# Side-chain replacements in an antibody against a methyltransferase

The site on this class I SAM-dependent methyltransferase from Hyphomicrobiales posed a problem of mixed chemistry. Its helices and loops set aromatic rings beside acidic and basic groups, so a binder had to cover nonpolar surface while leaving charges either paired or in water.

Target: MPASYFEERYRQDIDPWGFRTSAYEREKYDRTLSALTRAHYDRILEVGCSIGVLTARLAQRGGQLLAIDASRTALEAARKDAPPNVAFEECVLPTEFPDGAFDLIVLSEVLYYFSRADLLSVAENCCRVLAPDGEIVLCHWLGATDYPLRGTEASDAFAYAVVKRVPARRILRDEVYRLERLSA

Starting antibody Fv: VH: EVQLVQSGAEVKKPGSSVKVSCKASGGKFLFDKISWVRQAPGQGLEWMGGIAVAYGTTNYAQKFQGRVTITADESTSTAYMELSSLRSEDTAVYYCARGEIPRRGSENALDSWGQGTLVTVSS VL: NFMLTQPHSVSESPGKTVTISCTRSSGSIGSSYVYWYQQRPGSAPTTVIYRNNKRPSGVPDRFSGSIDSSSNSASLTISGLKTEDEADYYCQSVDNSTGYRVFGGGTKLTVL

Structure prediction before any mutation:
Amino acid sequence: MPASYFEERYRQDIDPWGFRTSAYEREKYDRTLSALTRAHYDRILEVGCSIGVLTARLAQRGGQLLAIDASRTALEAARKDAPPNVAFEECVLPTEFPDGAFDLIVLSEVLYYFSRADLLSVAENCCRVLAPDGEIVLCHWLGATDYPLRGTEASDAFAYAVVKRVPARRILRDEVYRLERLSA
Amino acid sequence: EVQLVQSGAEVKKPGSSVKVSCKASGGKFLFDKISWVRQAPGQGLEWMGGIAVAYGTTNYAQKFQGRVTITADESTSTAYMELSSLRSEDTAVYYCARGEIPRRGSENALDSWGQGTLVTVSS
Amino acid sequence: NFMLTQPHSVSESPGKTVTISCTRSSGSIGSSYVYWYQQRPGSAPTTVIYRNNKRPSGVPDRFSGSIDSSSNSASLTISGLKTEDEADYYCQSVDNSTGYRVFGGGTKLTVL
């Protein structure tokens, strides 16, 4: 999906999918945070941060957090109330992937937007920037979408692509959405 | 405000095919998910399928799988529905309707509807 | 794969309140949003309620929607009935596993 599509959606409505007010999304964020094995991470990468609702929650668990999204308008909204330890970058994946070393990478509701080839490139980049003993957390809707991939296809393809680096796969929830943690 | 204008009424023989067009204006067609909904005389609304224009992906109701083909042409802002192997029970008004492509599933309202196209299948 | 069941018809006097039910046959009514459409004779449907209980611009506030998880149903409530409210009303929801839009059978509202 081109970055211009998401940018235009955010220009029309800053919260077009109701992230700030949805009880479903709040419950999902609570479960995502409860999936983390450590109380504190040195550096967190959040892929697909949108307007920063989950970002604000994740920032409480990290020394530093880098949140990336393709939408400049969404990131402007995210910056308004951002905790001081959060940096935001506009990245069009897979080609514009940040450098660094992250002991937690979170990909929530983002993978099914990619072609299979682009998803594998994102997975490779996640492996490249994952710190030793780092964790990856995935959280994806399992129902029907209009996107290139279903949530099950996307999460399975990602988990397989990173298996040499993070072979321990824990599926913590697998109804309505899949929440999973990948680790060494 | 999105407006949808459909092609005119058609009379068809059993076993033939019909292709109905739906031209969109007043919005950004790329953001649209175009659904086709039919209504037989005196009956309710029946969803046939739809297309997410940005992705080109289609979803067809099981009842119509194999007989319906939905396409979109971004350059003309026009969606099409083709129904093959027509039977007399396919006599209906065929509507196109749109909502914005949702993040998940088909959860947006059909907030703009075409005027409808009567397709009459008779021998 | 579920069905939405509506009463075939309802009637009520001008100025009164009517409620149209929409009962889901399997799975939770709360698992996806419910939409309501109004269709006047000879016309295409129009949206009067989206996302369970929200009104599009231009729809009067006497139209309201609600969800009742205990009866596994949604309701459209029209207060202060007017003669122009006489129409067919359809609920619609989505089967999350398939992405199919599922319409109720429709309710004919008569304003006497």

All structures were computed, and each effect on binding was judged from a predicted interface rather than measured. H: and L: mark the binder's heavy and light chains, and residues without a prefix belong to the target. Numbering is sequential along each chain.

At the start, CDR-H1 lay against Y5, E8, R9 and Q12, CDR-H2 met D146 and Y147, and CDR-H3 reached W17, F19 and W141. CDR-L3 touched W141, A144 and R150. Each design was compared with its parent, the best design up to that point.

## Design 1: H:T57N + L:T98F

H:T57 in CDR-H2 hydrogen-bonded to the backbone of D146, while L:T98 in CDR-L3 only grazed A144. Following these replacements, the binder was predicted to bind more weakly, and the parent was kept. No reliable pose emerged, so contacts could not explain the loss.

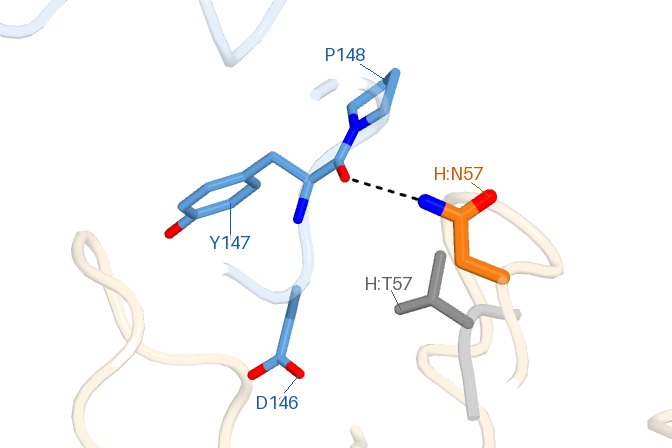
H:T57N near D146, Y147 and P148, with the old side chain gray, the new one orange and target residues blue. Each close-up shows one of several predicted models, with close polar atoms joined by dashes; the text goes by what most predictions agree on, which may be fewer bonds.

## Design 2: H:Y55F

H:Y55 in CDR-H2 rested against M1, D146 and Y147. Carrying H:Y55F, the design was a stronger predicted binder and became the parent. The phenylalanine sat among P2, Y5, F6, Y113, Y147 and P148, and H:R103 shifted to pair with D13. Removing the hydroxyl probably let the ring enter this largely aromatic pocket without burying a polar group.

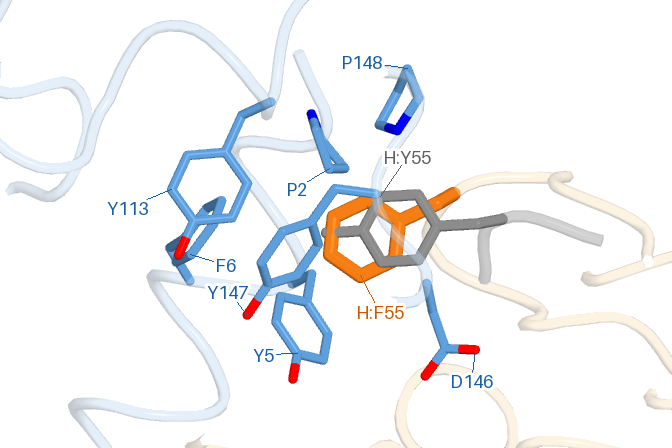
H:Y55F among P2, Y5, F6, Y113, Y147 and P148.

## Design 3: H:R103N + L:S97N

H:R103 in CDR-H3 paired with D13 and contacted Q12, P16 and W17, close to the like charge of R9. L:S97 in CDR-L3 had no steady partner. The replacements seemed to leave predicted affinity where it was, and neither was kept.

H:N103 hydrogen-bonded to W17 and the P16 backbone, and the L:N97 backbone bonded to R150. These gains may have offset lost salt bridges, including that between H:E100 and R9.

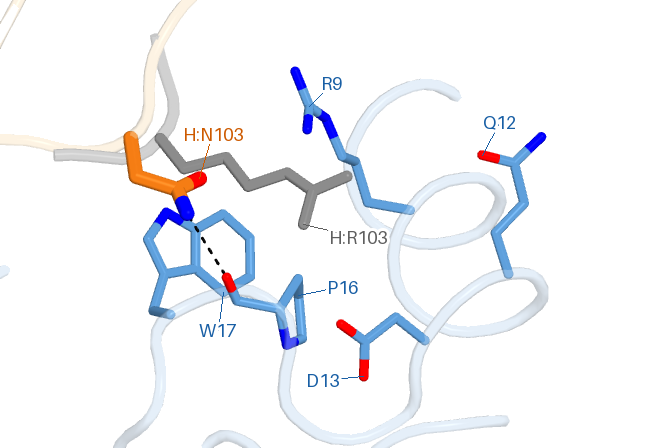
H:R103N beside R9, Q12, D13, P16 and W17.

## Design 4: H:F31W + H:F55I

H:F31 in CDR-H1 lay on the helical residues Y5, E8 and R9, and H:F55 occupied the aromatic pocket. After both replacements, modelled binding was far weaker, so the parent stayed. The binder could not be placed with confidence. Isoleucine may have filled the pocket poorly, or tryptophan crowded the helix, but neither effect was isolated.

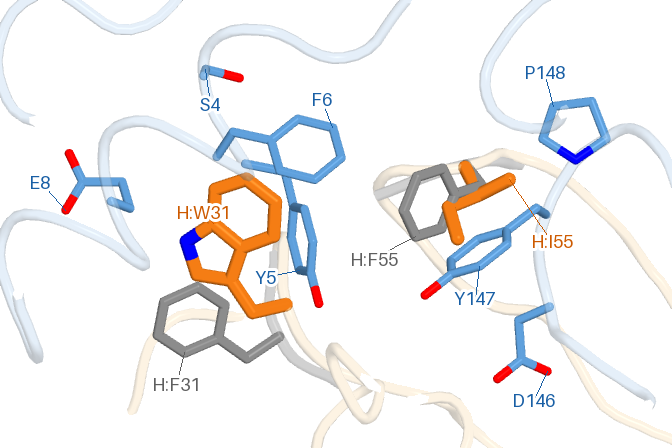
H:F31W + H:F55I laid onto the parent's pose, near Y5, F6, E8 and Y147.

## Design 5: H:F31L + H:G105P

H:F31 touched Y5, E8 and R9, while H:G105 in CDR-H3 only brushed W141 and A144. With this pair, the design was expected to be the stronger binder and became the parent.

H:L31 retained Y5 and E8, and H:P105 settled against A144 and T145. The H:P102 backbone bonded to Y147, and H:R103 exchanged D13 for E25. Proline restricts backbone motion and may have steadied the loop, although leucine could also have contributed.

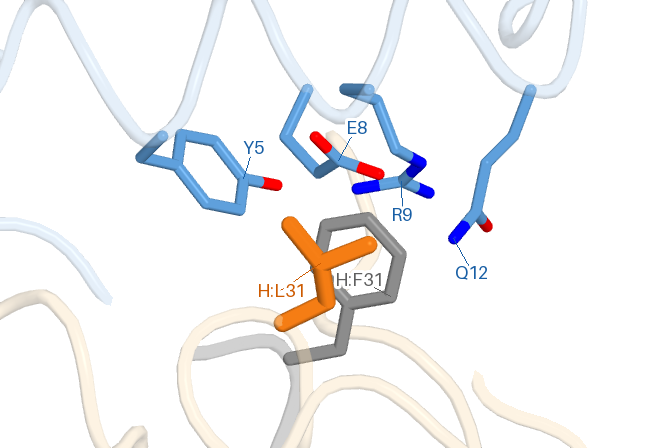
H:F31L beside Y5, E8, R9 and Q12.

## Design 6: H:L31V

H:L31 leaned on Y5 and E8. Valine appeared to leave computed affinity unchanged, so leucine stayed. H:V31 touched both residues and R9 as well, suggesting that this helix face accepted either aliphatic shape.

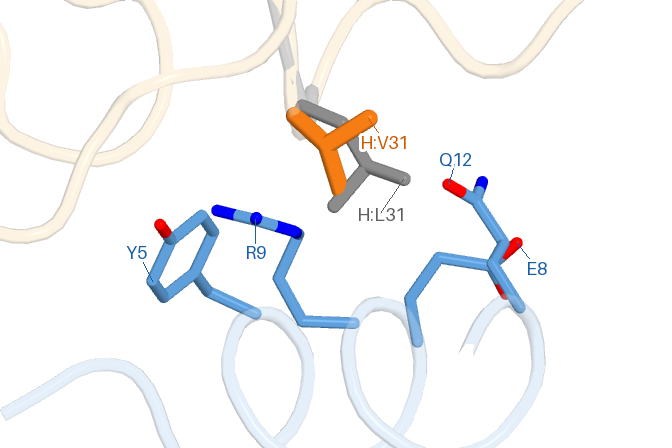
H:L31V beside Y5, E8, R9 and Q12.

## Design 7: H:K28I + H:A54V

H:K28 in CDR-H1 formed a salt bridge with E8, and H:A54 in CDR-H2 touched Y5. Following the replacements, the design was predicted to bind more weakly and was set aside.

H:I28 found no lasting contact, H:V54 met P2, and H:F55 lost Y113. Either the missing charge pair or extra bulk beside the pocket could have been responsible.

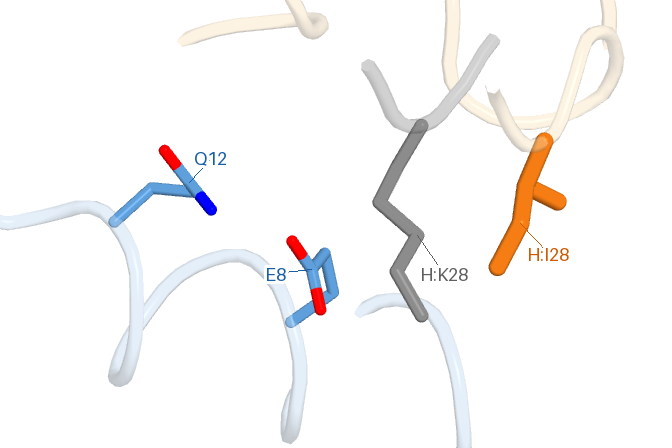
H:K28I near E8 and Q12.

## Design 8: H:E100R + H:R103Q

In CDR-H3, H:E100 paired with R9. H:R103 lay against W17 and F19, paired with E25 near the target's K28, and bonded to Y147 through its backbone. Carrying both replacements, the binder was predicted to be no different from the parent, which was retained.

H:R100 touched R9 and hydrogen-bonded to Q12, while H:Q103 preserved the aromatic contacts and backbone bond. Both salt bridges therefore seemed replaceable in this combination.

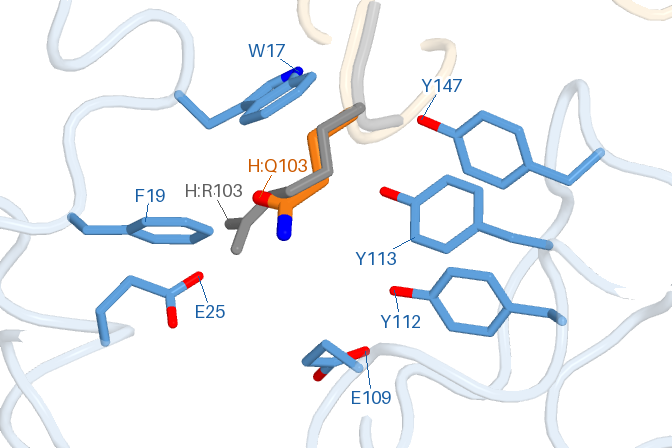
H:R103Q among W17, F19, E25 and Y147.

## Design 9: H:F55W + H:P105D

H:F55 contacted P2, Y5, F6, Y113 and Y147, and H:P105 covered A144 and T145. These replacements appeared to leave modelled affinity much lower, and both were dropped.

H:W55 gained P148 but lost F6, and H:D105 moved to W141. The bond from H:P102 to Y147 disappeared, and H:E107 approached the like charge of D146. An oversized ring, a rearranged and more acidic loop, or both may have caused the decline.

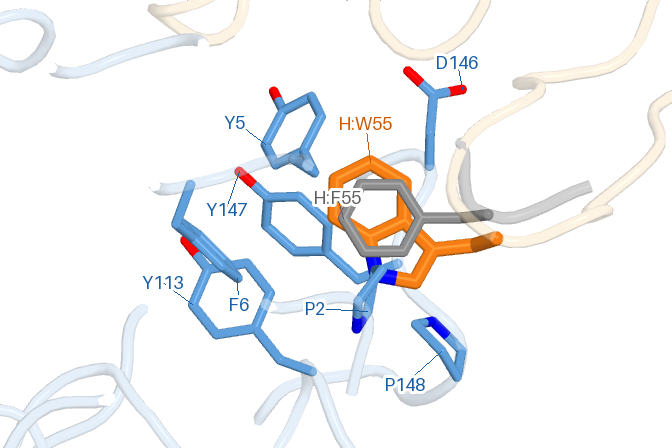
H:F55W among P2, Y5, F6, Y113, Y147 and P148.

## Design 10: H:E100V + H:P102S

H:E100 formed a salt bridge with R9, and the H:P102 backbone bonded to Y147. After the replacements, the design was expected to bind about as strongly as before, so the parent stood.

H:V100 scarcely reached R9 or D146, while H:S102 made backbone hydrogen bonds with D146. These bonds, with new CDR-H2 packing against P148, perhaps compensated for the lost contacts.

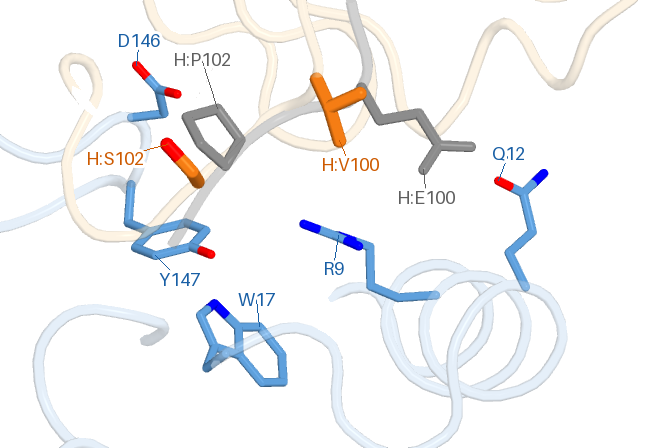
H:E100V + H:P102S near R9, W17, D146 and Y147.

## Design 11: H:I101Y + H:R104Q

In CDR-H3, H:I101 held Y5 through packing and a backbone hydrogen bond. H:R104 lay on W141 and paired with E109, near the target's K28. With both replaced, the design was a far weaker predicted binder and was discarded.

H:Y101 contacted R9 instead of Y5, and H:Q104 had no stable partner. The loop had apparently lost two footholds, though their separate costs were unknown.

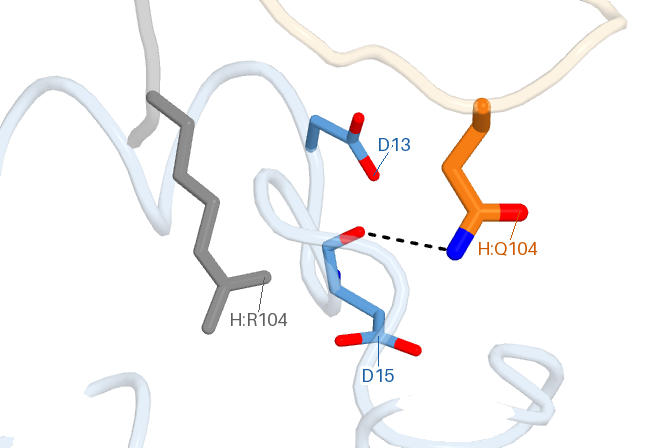
H:R104Q near D13 and D15, with the parent laid onto the new pose.

## Design 12: H:T57G + H:I101F

H:T57 bonded to the D146 backbone and touched Y147, while H:I101 held Y5. The pair seemed to leave computed affinity far lower, and the parent remained. There was no dependable pose to interpret. Glycine removed a hydrogen-bonding side chain and phenylalanine added bulk, and either might have mattered.

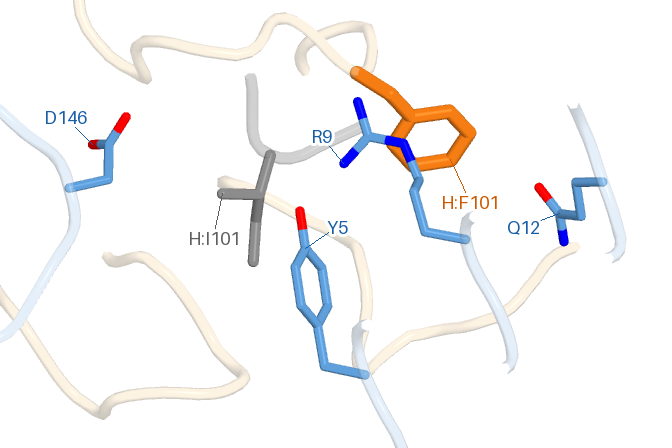
H:I101F laid onto the parent's pose, near Y5, R9, Q12 and D146.

## Design 13: H:P105G + L:N52D

H:P105 rested on A144 and T145, whereas L:N52 in CDR-L2 made no consistent contact. Following these replacements, predicted binding was weaker, and neither was carried forward.

H:G105 only skimmed W141 and A144, L:D52 stayed unengaged, and the salt bridges from H:R103 to E25 and H:R104 to E109 vanished. Together with design 5, this suggested that proline organized CDR-H3, although an effect of the added light-chain charge remained possible.

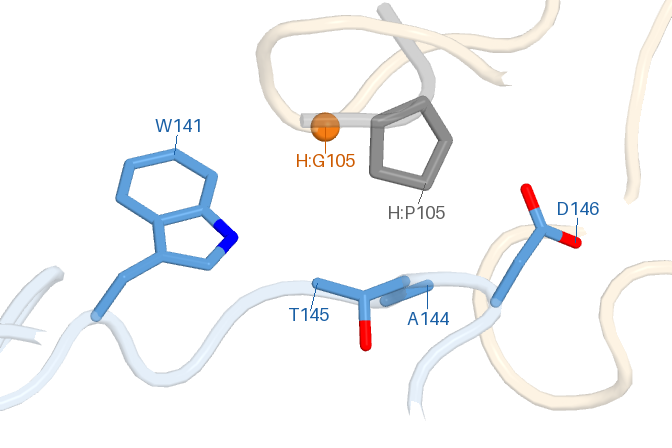
H:P105G beside W141, A144, T145 and D146.

## Design 14: H:E100V + H:P102E

H:E100 paired with R9, and H:P102 offered Y147 a backbone hydrogen bond. Carrying these replacements, the design was predicted to be a stronger binder than the parent, and both were kept.

H:V100 packed against R9. H:E102 took over the R9 salt bridge, hydrogen-bonded to W17 and preserved the bond to Y147. Design 10 differed only in having serine here, so the advantage over it belonged to glutamate, probably because its carboxylate served two partners.

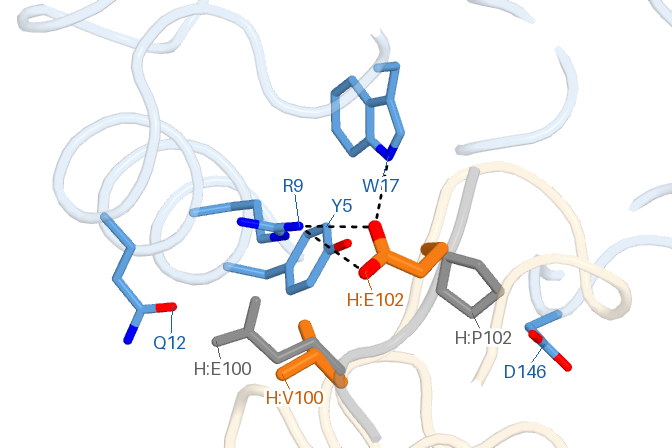
H:E100V + H:P102E near Y5, R9, Q12, W17 and D146.

## The best design

Design 14 ranked highest, with far stronger predicted binding than the start. It carried H:F31L + H:Y55F + H:E100V + H:P102E + H:G105P, and its interface was modelled with confidence.

Final sequence: VH: EVQLVQSGAEVKKPGSSVKVSCKASGGKFLLDKISWVRQAPGQGLEWMGGIAVAFGTTNYAQKFQGRVTITADESTSTAYMELSSLRSEDTAVYYCARGVIERRPSENALDSWGQGTLVTVSS VL: NFMLTQPHSVSESPGKTVTISCTRSSGSIGSSYVYWYQQRPGSAPTTVIYRNNKRPSGVPDRFSGSIDSSSNSASLTISGLKTEDEADYYCQSVDNSTGYRVFGGGTKLTVL

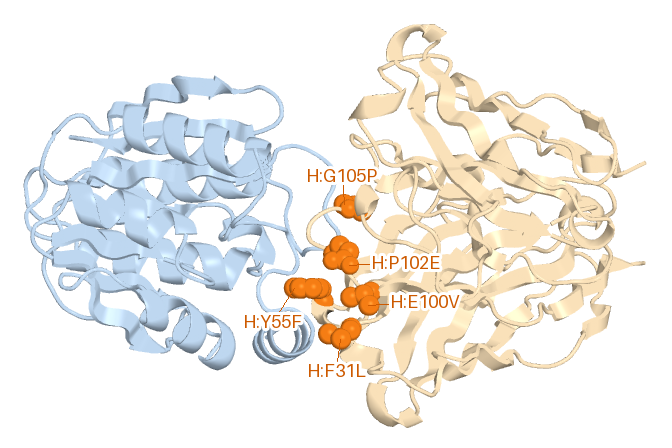
The whole final complex, with the target pale blue, the binder pale orange and side chains that differ from the start as orange spheres.

## What this target wanted from a binder

The predictions favored phenylalanine at H:55 in the aromatic pocket, and glutamate at H:102 bridging R9 and W17, accompanied by valine at H:100. Leucine and valine served equally at H:31. Proline at H:105, against A144 and T145, also appeared favorable, though it was never tested alone.

Paired replacements further favored retaining H:I101 and the small H:A54 against Y5, the hydrogen-bonding H:T57 at D146, the basic H:K28 beside E8, and the long H:R104 on W141. H:103 was more tolerant, accepting neutral amides that kept contact with W17.

The predictions argued against tyrosine at H:55. With less certainty, because each came with a second replacement, they also disfavored isoleucine or tryptophan there, tryptophan at H:31, aromatic rings at H:101, and glycine or aspartate at H:105.